The target, a bacterial DUF1203 domain-containing protein: MTYQISGLKADAFTHLYGQNERYLKQHGVMRLKVENAPGYPDRISLRDIPAGETALLINHLYQPARTPYYGSHAIYLWEHCTQQGIYINALPPVMTHRLLSLRGFDVQDLLIQADVCEGKAADEMITHFFSHPTVRYIQVHNARQGCYSCRVDRCE

The starting design, a 91-residue minibinder: GEQEVLRPIQKMMPYFENSDGELDNFDDSAGEPQQAYQAAFNLGMAFLFGDYEQARALIRQLRAIFERARNAKLLAYLDEFEAKLEAYEAQ

Structure prediction before any mutation:
């Protein structure tokens, strides 16, 4: 089976790029300088933002479905990033060094499978989730903090 | 200005994106890692919007978590922020 791991599309955030601090404040966004890597995982490219670069910290509605699993969380974005991370049967760099919470959802956006794994073991766990035909997609979070990371879909 | 006051919060935020040891002694069953992350983000926003009553409530929440976890590094950042907030308010 083939799966795809996708970052967020940059289109939703480009209106924040290059704006002054007043504008960012009005949009509930904090800008910060990345001094060390890793520590600032970008949700667009799914790469850790390099030292010396700028990050935006924003509250993102990662599960907008009208179910009990409706949810938002603070996430980092690499300012000026336009390339959405797409990884086919491959793990993005932000995943492999983190403890992950995988959350499998059905076509009604209800949580039907969940587990925790080390990022290095995520390929096996994703394959296991998708061995259950009712699992439509997976949302990946950092396990302890609850931060949304990325989405996993079946590739046909 | 505002960015100088925010800097200690910005320095603590990467601790919440790492899986290794930096959240030692946080109570996972009570949800402390997630609560701390959300409280730290909300503290930055409360400061930026001038809601200093909410900022102080969030400082108390974070301090309780960090003290219970005996996390000297995060406590130091929180102390630095609180001192900068007091100086900022006095202007």
């Amino acid at each position: 089976m083939t799966y795809q791991i996708s970052g967020l599309k940059a289109d939703a955030f480009t209106h924040l790029y290059g704006q002054n601090e007043r504008y960012l404040k009005q949009h509930g966004v904090m800008r910060l300088k990345v001094e060390n890597a890793p520590g600032y995982p970008d949700r667009i490219s799914l790469r850790d933002i390099p030292a010396g670069e700028t990050a935006l910290l924003i509250n993102h509605l990662y599960q907008p479905a009208r179910t009990p699993y409706y949810g938002s969380h603070a996430i980092y974005l690499w300012e000026h990033c336009t390339q959405q991370g797409i990884y086919i049967n491959a793990l993005p760099p932000v995943m492999t060094h983190r403890l992950l919470s995988l959350r499998g959802f059905d076509v009604q956006d209800l949580l039907i499978q969940a587990d925790v794994c080390e990022g290095k073991a995520a390929d096996e766990m994703i394959t296991h989730f998708f061995s259950h035909p009712t699992v439509r997609y997976i949302q990946v979070h950092n396990a302890r903090q609850g931060c949304y990371s990325c989405r996993v879909d079946r590739c046909e | 200005g505002e960015q100088e006051v925010l800097r200690p919060i910005q320095k603590m935020m990467p601790y919440f994106e790492n899986s290794d040891g930096e959240l030692d002694n946080f109570d996972d069953s009570a949800g402390e890692p997630q609560q701390a992350y959300q409280a730290a983000f909300n503290l930055g926003m409360a400061f930026l919007f001038g809601d200093y009553e909410q900022a102080r409530a969030l400082i108390r929440q974070l301090r309780a978590i960090f003290e219970r976890a005996r996390n000297a590094k995060l406590l130091a950042y929180l102390d630095e922020f609180e001192a900068k907030l007091e100086a900022y308010e006095a202007q």

The binder meets the target mainly through its first and third helices. At one end of the site, a target helix presents Glu21 and Lys25. In the middle, target strands offer a nonpolar surface that includes Met30, Leu32, Leu57 and Ala74. Target loops around Gly39, Arg98 and Arg144 to Cys147 complete the site.

Every structure and effect described here comes from computational prediction, and none is measured. Each round changes the binder and compares it with the reference, the best design so far.

What is the call on Gln34 to Leu: keep, cut or indifferent? Cut; predicted binding worsens sharply. In the reference, Gln34 on the binder's third helix rests against target Gln145. With leucine, the binder has no reliable placement. A polar amide may suit this polar loop better than a hydrocarbon does.

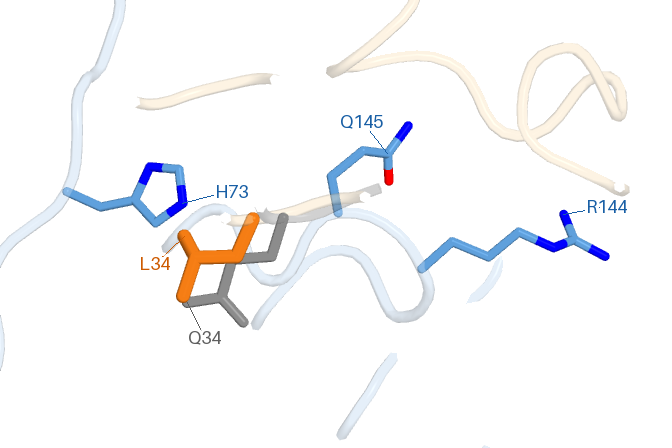
Gln34 to Leu, with the old side chain gray, the new one orange, and target His73, Arg144 and Gln145 blue. In every panel, a dashed line is a polar contact in that particular model; the text goes by what most predictions agree on, which may be fewer bonds.

Should Phe26 to Met go forward into affinity maturation? It is optional; predicted binding seems unaffected, and the reference stays. This binder loop residue only grazes target Arg144, and methionine makes no lasting contact. Binder Asp24 gains a salt bridge to that arginine, while binder Ser19 loses its hydrogen bond to the backbone of target Leu99. The ring appears dispensable.

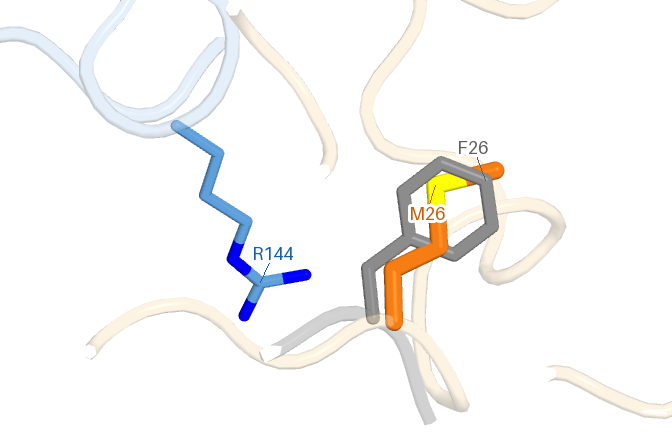
Phe26 to Met, beside target Arg144.

Does Phe16 to His weaken or strengthen the binder's grip? It greatly weakens the predicted grip. Phe16, on the binder's first helix, hydrogen-bonds through its backbone to target Gln145, whereas the variant cannot be placed with confidence. Histidine has the same backbone, so the nonpolar ring may matter for holding this part of the binder in shape.

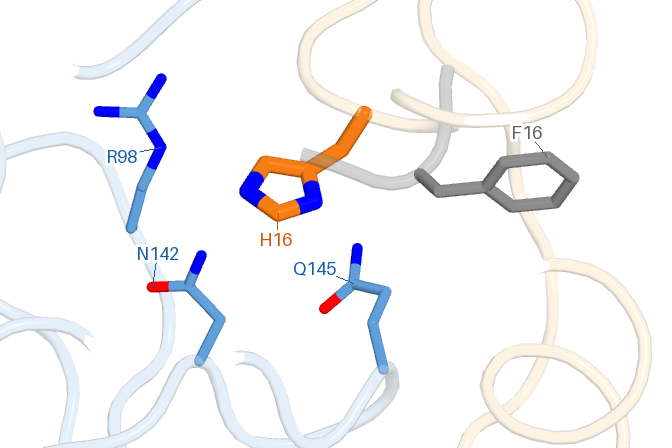
Phe16 to His, laid onto the earlier design's pose, with target Arg98, Asn142 and Gln145.

Is the binder worse than the reference after Phe26 to Tyr? Yes, it is predicted to bind worse. The light touch on target Arg144 gives way to an uncertain binding position. Since methionine is tolerated here, the position may favor a nonpolar side chain and accommodate the added hydroxyl poorly.

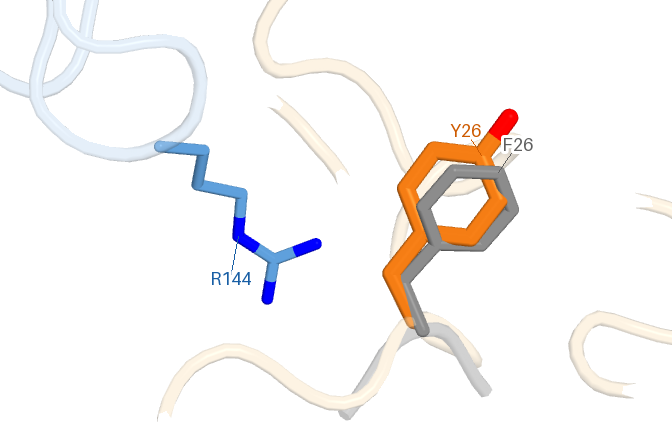
Phe26 to Tyr, beside target Arg144.

Does Asp24 to Ser give the target a stronger partner than the reference? No, an equivalent one is predicted, and the change is left behind. Either residue, on the binder's second helix, only brushes target Arg144, so the charge seems to add little. Binder Ser19 again loses its bond to target Leu99 without evident cost.

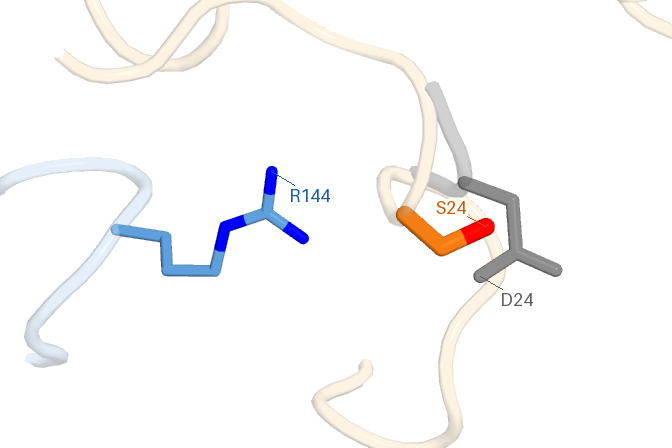
Asp24 to Ser, beside target Arg144.

Where does the Tyr15 to Ile variant land relative to the reference? On par in predicted binding, so the reference stands. Tyr15, on the binder's first helix, hardly reaches target Gln145, and isoleucine has no consistent contact. There is apparently little here to lose.

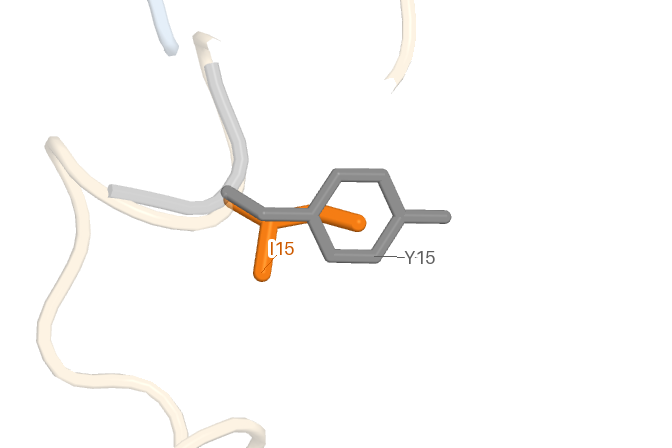
Tyr15 to Ile, with no target residue near enough to draw.

Keep, cut or indifferent: Asp28 to Trp together with Pro33 to Glu? Cut; computed binding is far worse. In the reference, target Arg144 forms a salt bridge with Asp28 in a binder loop and lies against Pro33 on the binder's third helix. The variant finds no dependable pose. Losing the charge pair or proline's rigidity could be responsible, but the round cannot separate the changes.

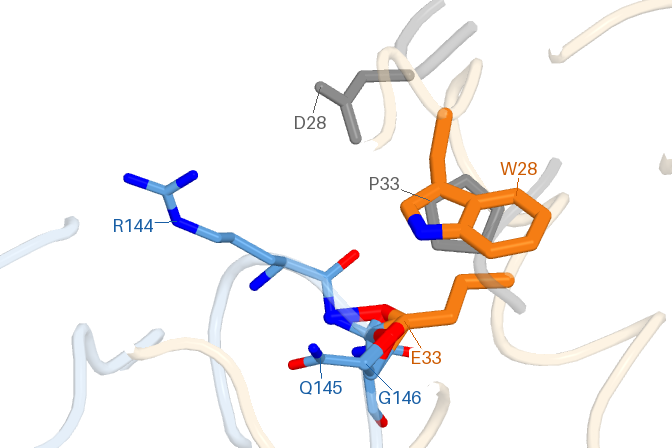
Asp28 to Trp and Pro33 to Glu, with target Arg144, Gln145 and Gly146.

Should Phe49 to Trp go into affinity maturation? Yes; it boosts predicted binding greatly and becomes the reference. On the binder's third helix, phenylalanine simply leans on target Lys25, whereas tryptophan's ring NH can donate a hydrogen bond to that residue's backbone. Binder Met13, Phe41 and Met45 also gain contacts with target Leu32, Ile58 and Val29, respectively. This closer fit plausibly outweighs the hydrogen bonds lost by binder Ser19 and Leu48.

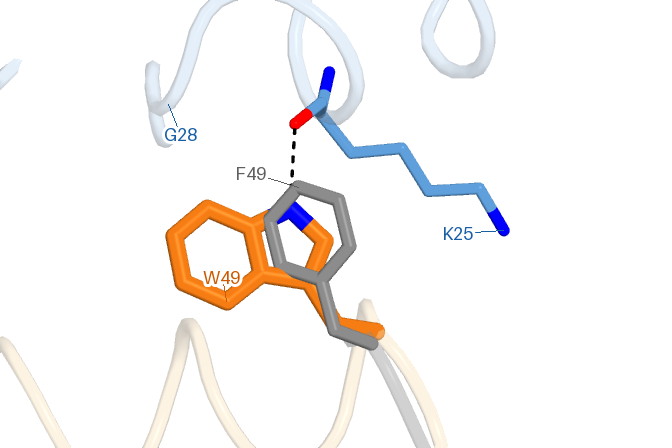
Phe49 to Trp, with target Lys25 and Gly28.

Do Glu2 to Asp and Pro33 to Ala together weaken or strengthen the grip? They weaken the modelled grip severely. Glu2, on the binder's first helix, forms a salt bridge with target Lys25 that the shorter aspartate does not. Binder Ala33 still touches target Arg144, but binder Leu23 lets go of target Arg144 and Gln145. Despite new contacts elsewhere, both ends of the site loosen, and neither change can be blamed alone.

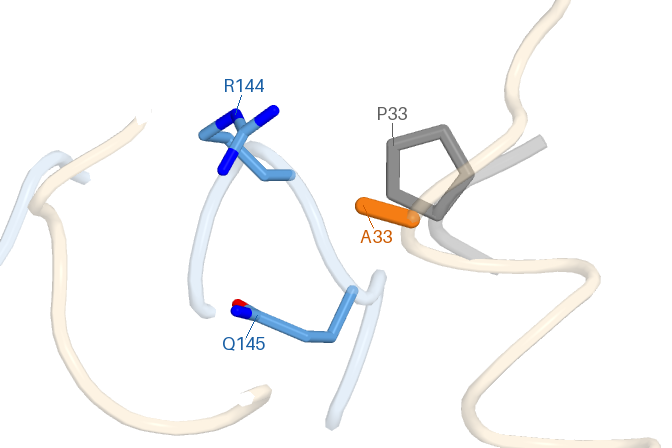
Pro33 to Ala, with target Arg144 and Gln145.

Is the binder worse after Phe26 to Gly and Gln38 to Phe? Yes, it is predicted to bind far worse. Binder Phe26 only skims target Arg144, as Gln38 on the binder's third helix does target His73, yet the variant has no trustworthy placement. Such faint contacts do not explain the loss; a floppier loop or a crowding ring might.

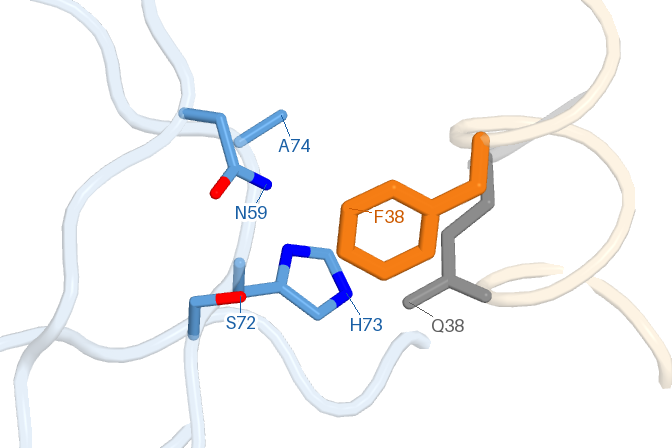
Gln38 to Phe, laid onto the earlier design's pose, with target Asn59, Ser72, His73 and Ala74.

Do Pro14 to Asn and Asp24 to Glu give the target a stronger partner? No, a weaker one is predicted. Pro14, on the binder's first helix, nestles against target Gly39 and Tyr40. Asparagine keeps the tyrosine contact and bonds to the glycine's backbone, while binder Glu24 stays marginal to target Arg144. Other hydrogen bonds appear, but binder Met13, Leu23 and Met45 lose packing, which may matter more.

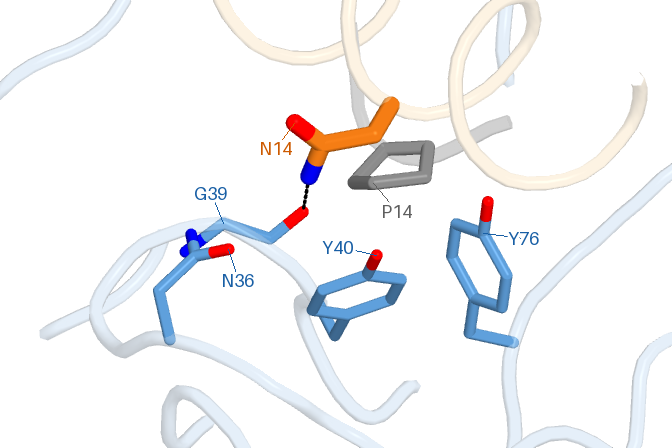
Pro14 to Asn, with target Asn36, Gly39, Tyr40 and Tyr76.

Where does Gln34 to Met with Phe41 to Leu land? Far below the reference in predicted binding. Phe41, on the binder's third helix, spans target Met30, Leu57 and Ile58, of which the smaller leucine retains only Leu57. Binder Met34 merely grazes the target's Gln145 loop, and binder Leu6, Gln10 and Met13 lose contacts along the target strands. Either change could contribute.

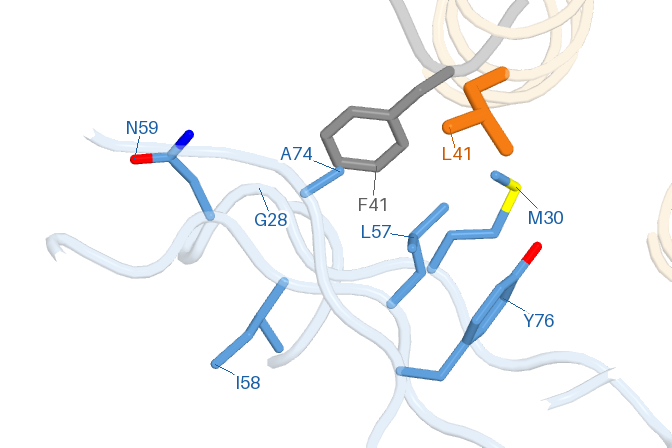
Phe41 to Leu, with target Gly28, Met30, Leu57, Ile58, Asn59, Ala74 and Tyr76.

What is the call on Asp24 to Glu alone? Indifferent; predicted binding is flat, and the reference keeps aspartate. The longer acid still scarcely reaches target Arg144. New contacts from binder Asn18 to target Gly39 and from binder Gln38 to target His73 bring no clear benefit.

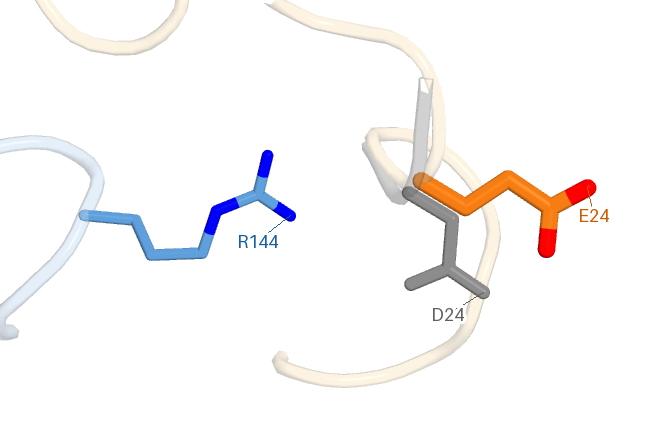
Asp24 to Glu, beside target Arg144.

Should Pro14 to Asn go forward on its own? No; it undermines predicted binding, which probably explains its earlier pairing too. Asparagine adds hydrogen bonds to target Gly39 and Tyr40, where proline only packs. However, binder Met13, Glu17 and Leu23 lose contacts with target Leu32, Asn142 and Gln145, respectively. Proline's compact ring may seat the helix in a way that extra hydrogen bonds cannot replace.

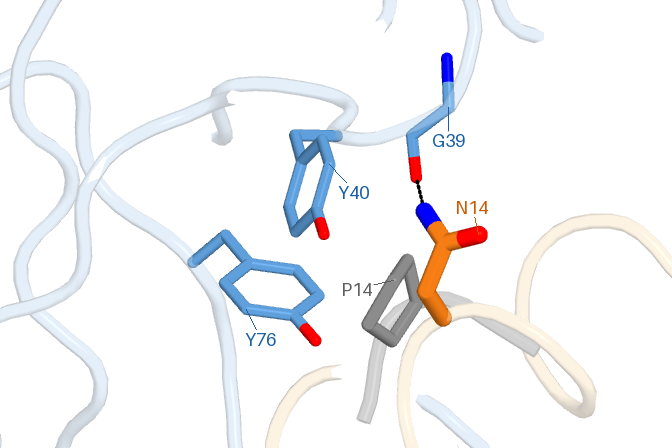
Pro14 to Asn, with target Gly39, Tyr40 and Tyr76.

Do Glu17 to His and Gln54 to Arg weaken or strengthen the grip? They strengthen the predicted grip, and both enter the reference. On the binder's first helix, histidine gives up glutamate's salt bridge to target Arg43 and its contacts with target Tyr76 and Asn142. It keeps target Pro41 and Arg98, and settles against target Gly39, Gln145 and Cys147. Binder Gln34 and Tyr37 gain hydrogen bonds to the target backbone at Arg144 and Ala74.

Position 54, on the binder's fourth helix, has no stable target contact before or after. The ring's fit among the loops is therefore a tempting explanation, but neither change is tested alone.

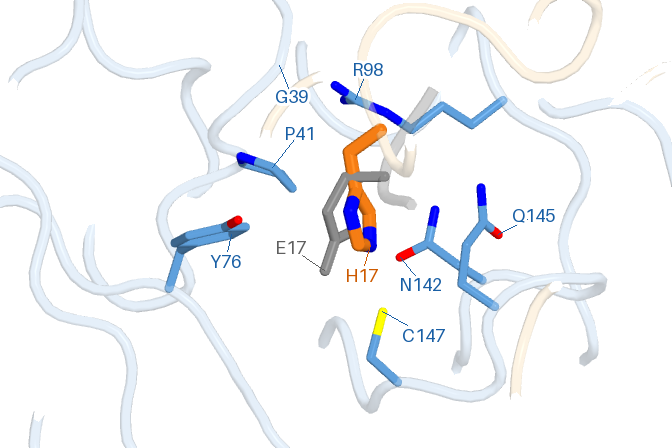
Glu17 to His, with target Gly39, Pro41, Tyr76, Arg98, Asn142, Gln145 and Cys147.

Is the binder worse than the reference after Asn42 to Asp? No, it is predicted to bind better, and the change is carried forward. Neither residue, on the binder's third helix, holds a contact with the target. Binder Gln34 gains packing against target Gly146, while binder Gln38 leaves target His73. These small shifts do not clearly explain the gain.

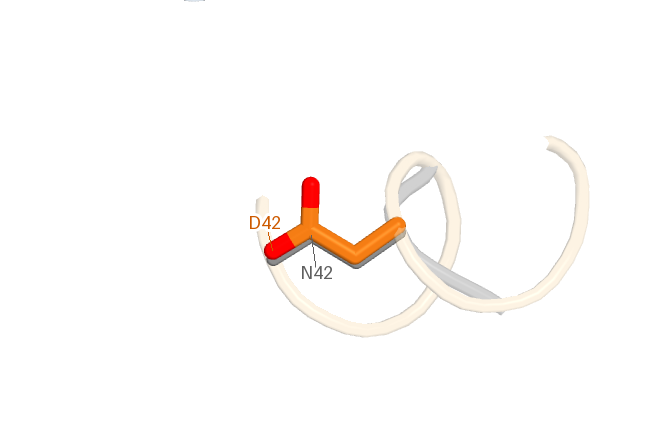
Asn42 to Asp, with no target residue near enough to draw.

Does Asp28 to Leu give the target a stronger partner? No, a weaker one is predicted, so aspartate stays. Both residues lie against target Arg144 from the binder's loop, but leucine cannot form the salt bridge, and binder Leu23 loses its backbone bond to that arginine. Binder Asp24 picks up a salt bridge there instead, apparently without compensating, which suggests that the charge's placement matters.

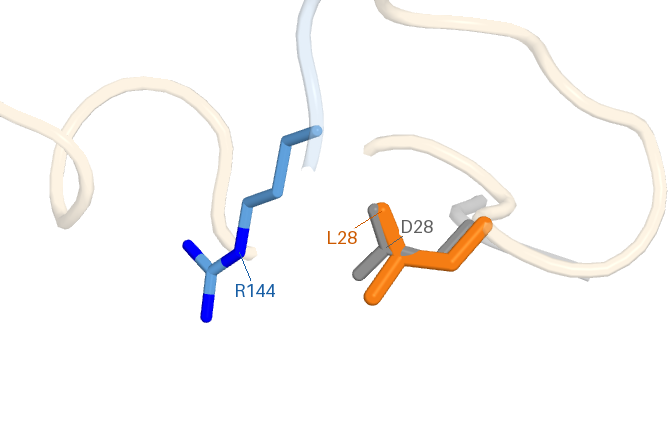
Asp28 to Leu, beside target Arg144.

The best design carries Glu17 to His, Asn42 to Asp, Phe49 to Trp and Gln54 to Arg. Its modelled interface is confident, and it ranks far above the start in predicted binding.

Its sequence: GEQEVLRPIQKMMPYFHNSDGELDNFDDSAGEPQQAYQAAFDLGMAFLWGDYERARALIRQLRAIFERARNAKLLAYLDEFEAKLEAYEAQ

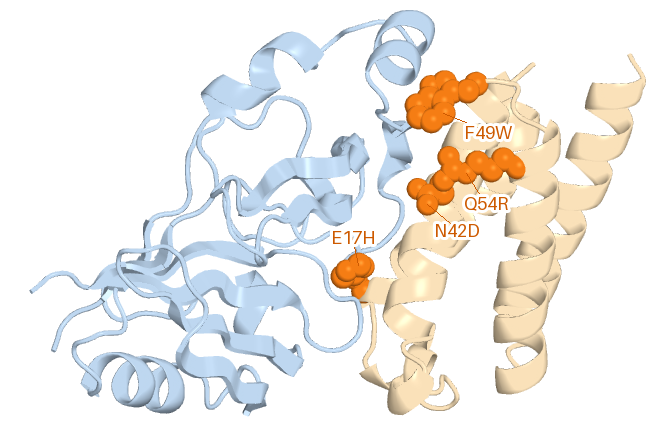
The final complex, with the target pale blue, the binder pale orange and side chains that differ from the start as orange spheres.

The predictions favor a binder that covers this target's strands with nonpolar side chains, here Leu6, Met13, Tyr37, Phe41 and Met45, and secures both ends of the site. At target Lys25, they favor tryptophan at binder position 49, the largest single gain, with a long acid retained at position 2. Around target Arg144 and Gln145, they favor an acid at binder position 28 and glutamine at 34, alongside binder Phe16, Leu23 and Pro33. Near target Gly39, they favor binder Pro14 and His17, the latter tested only with Arg54. Binder Asp42 helps without a direct contact, while positions 15 and 24 tolerate the substitutions tried.

The binder changes to avoid, on these predictions, are asparagine at 14, histidine at 16, tyrosine at 26, and leucine at 28 or 34. Shortening Glu2, replacing Pro33, enlarging Gln38 and shrinking Phe41 are also suspect, though that evidence comes only from paired changes.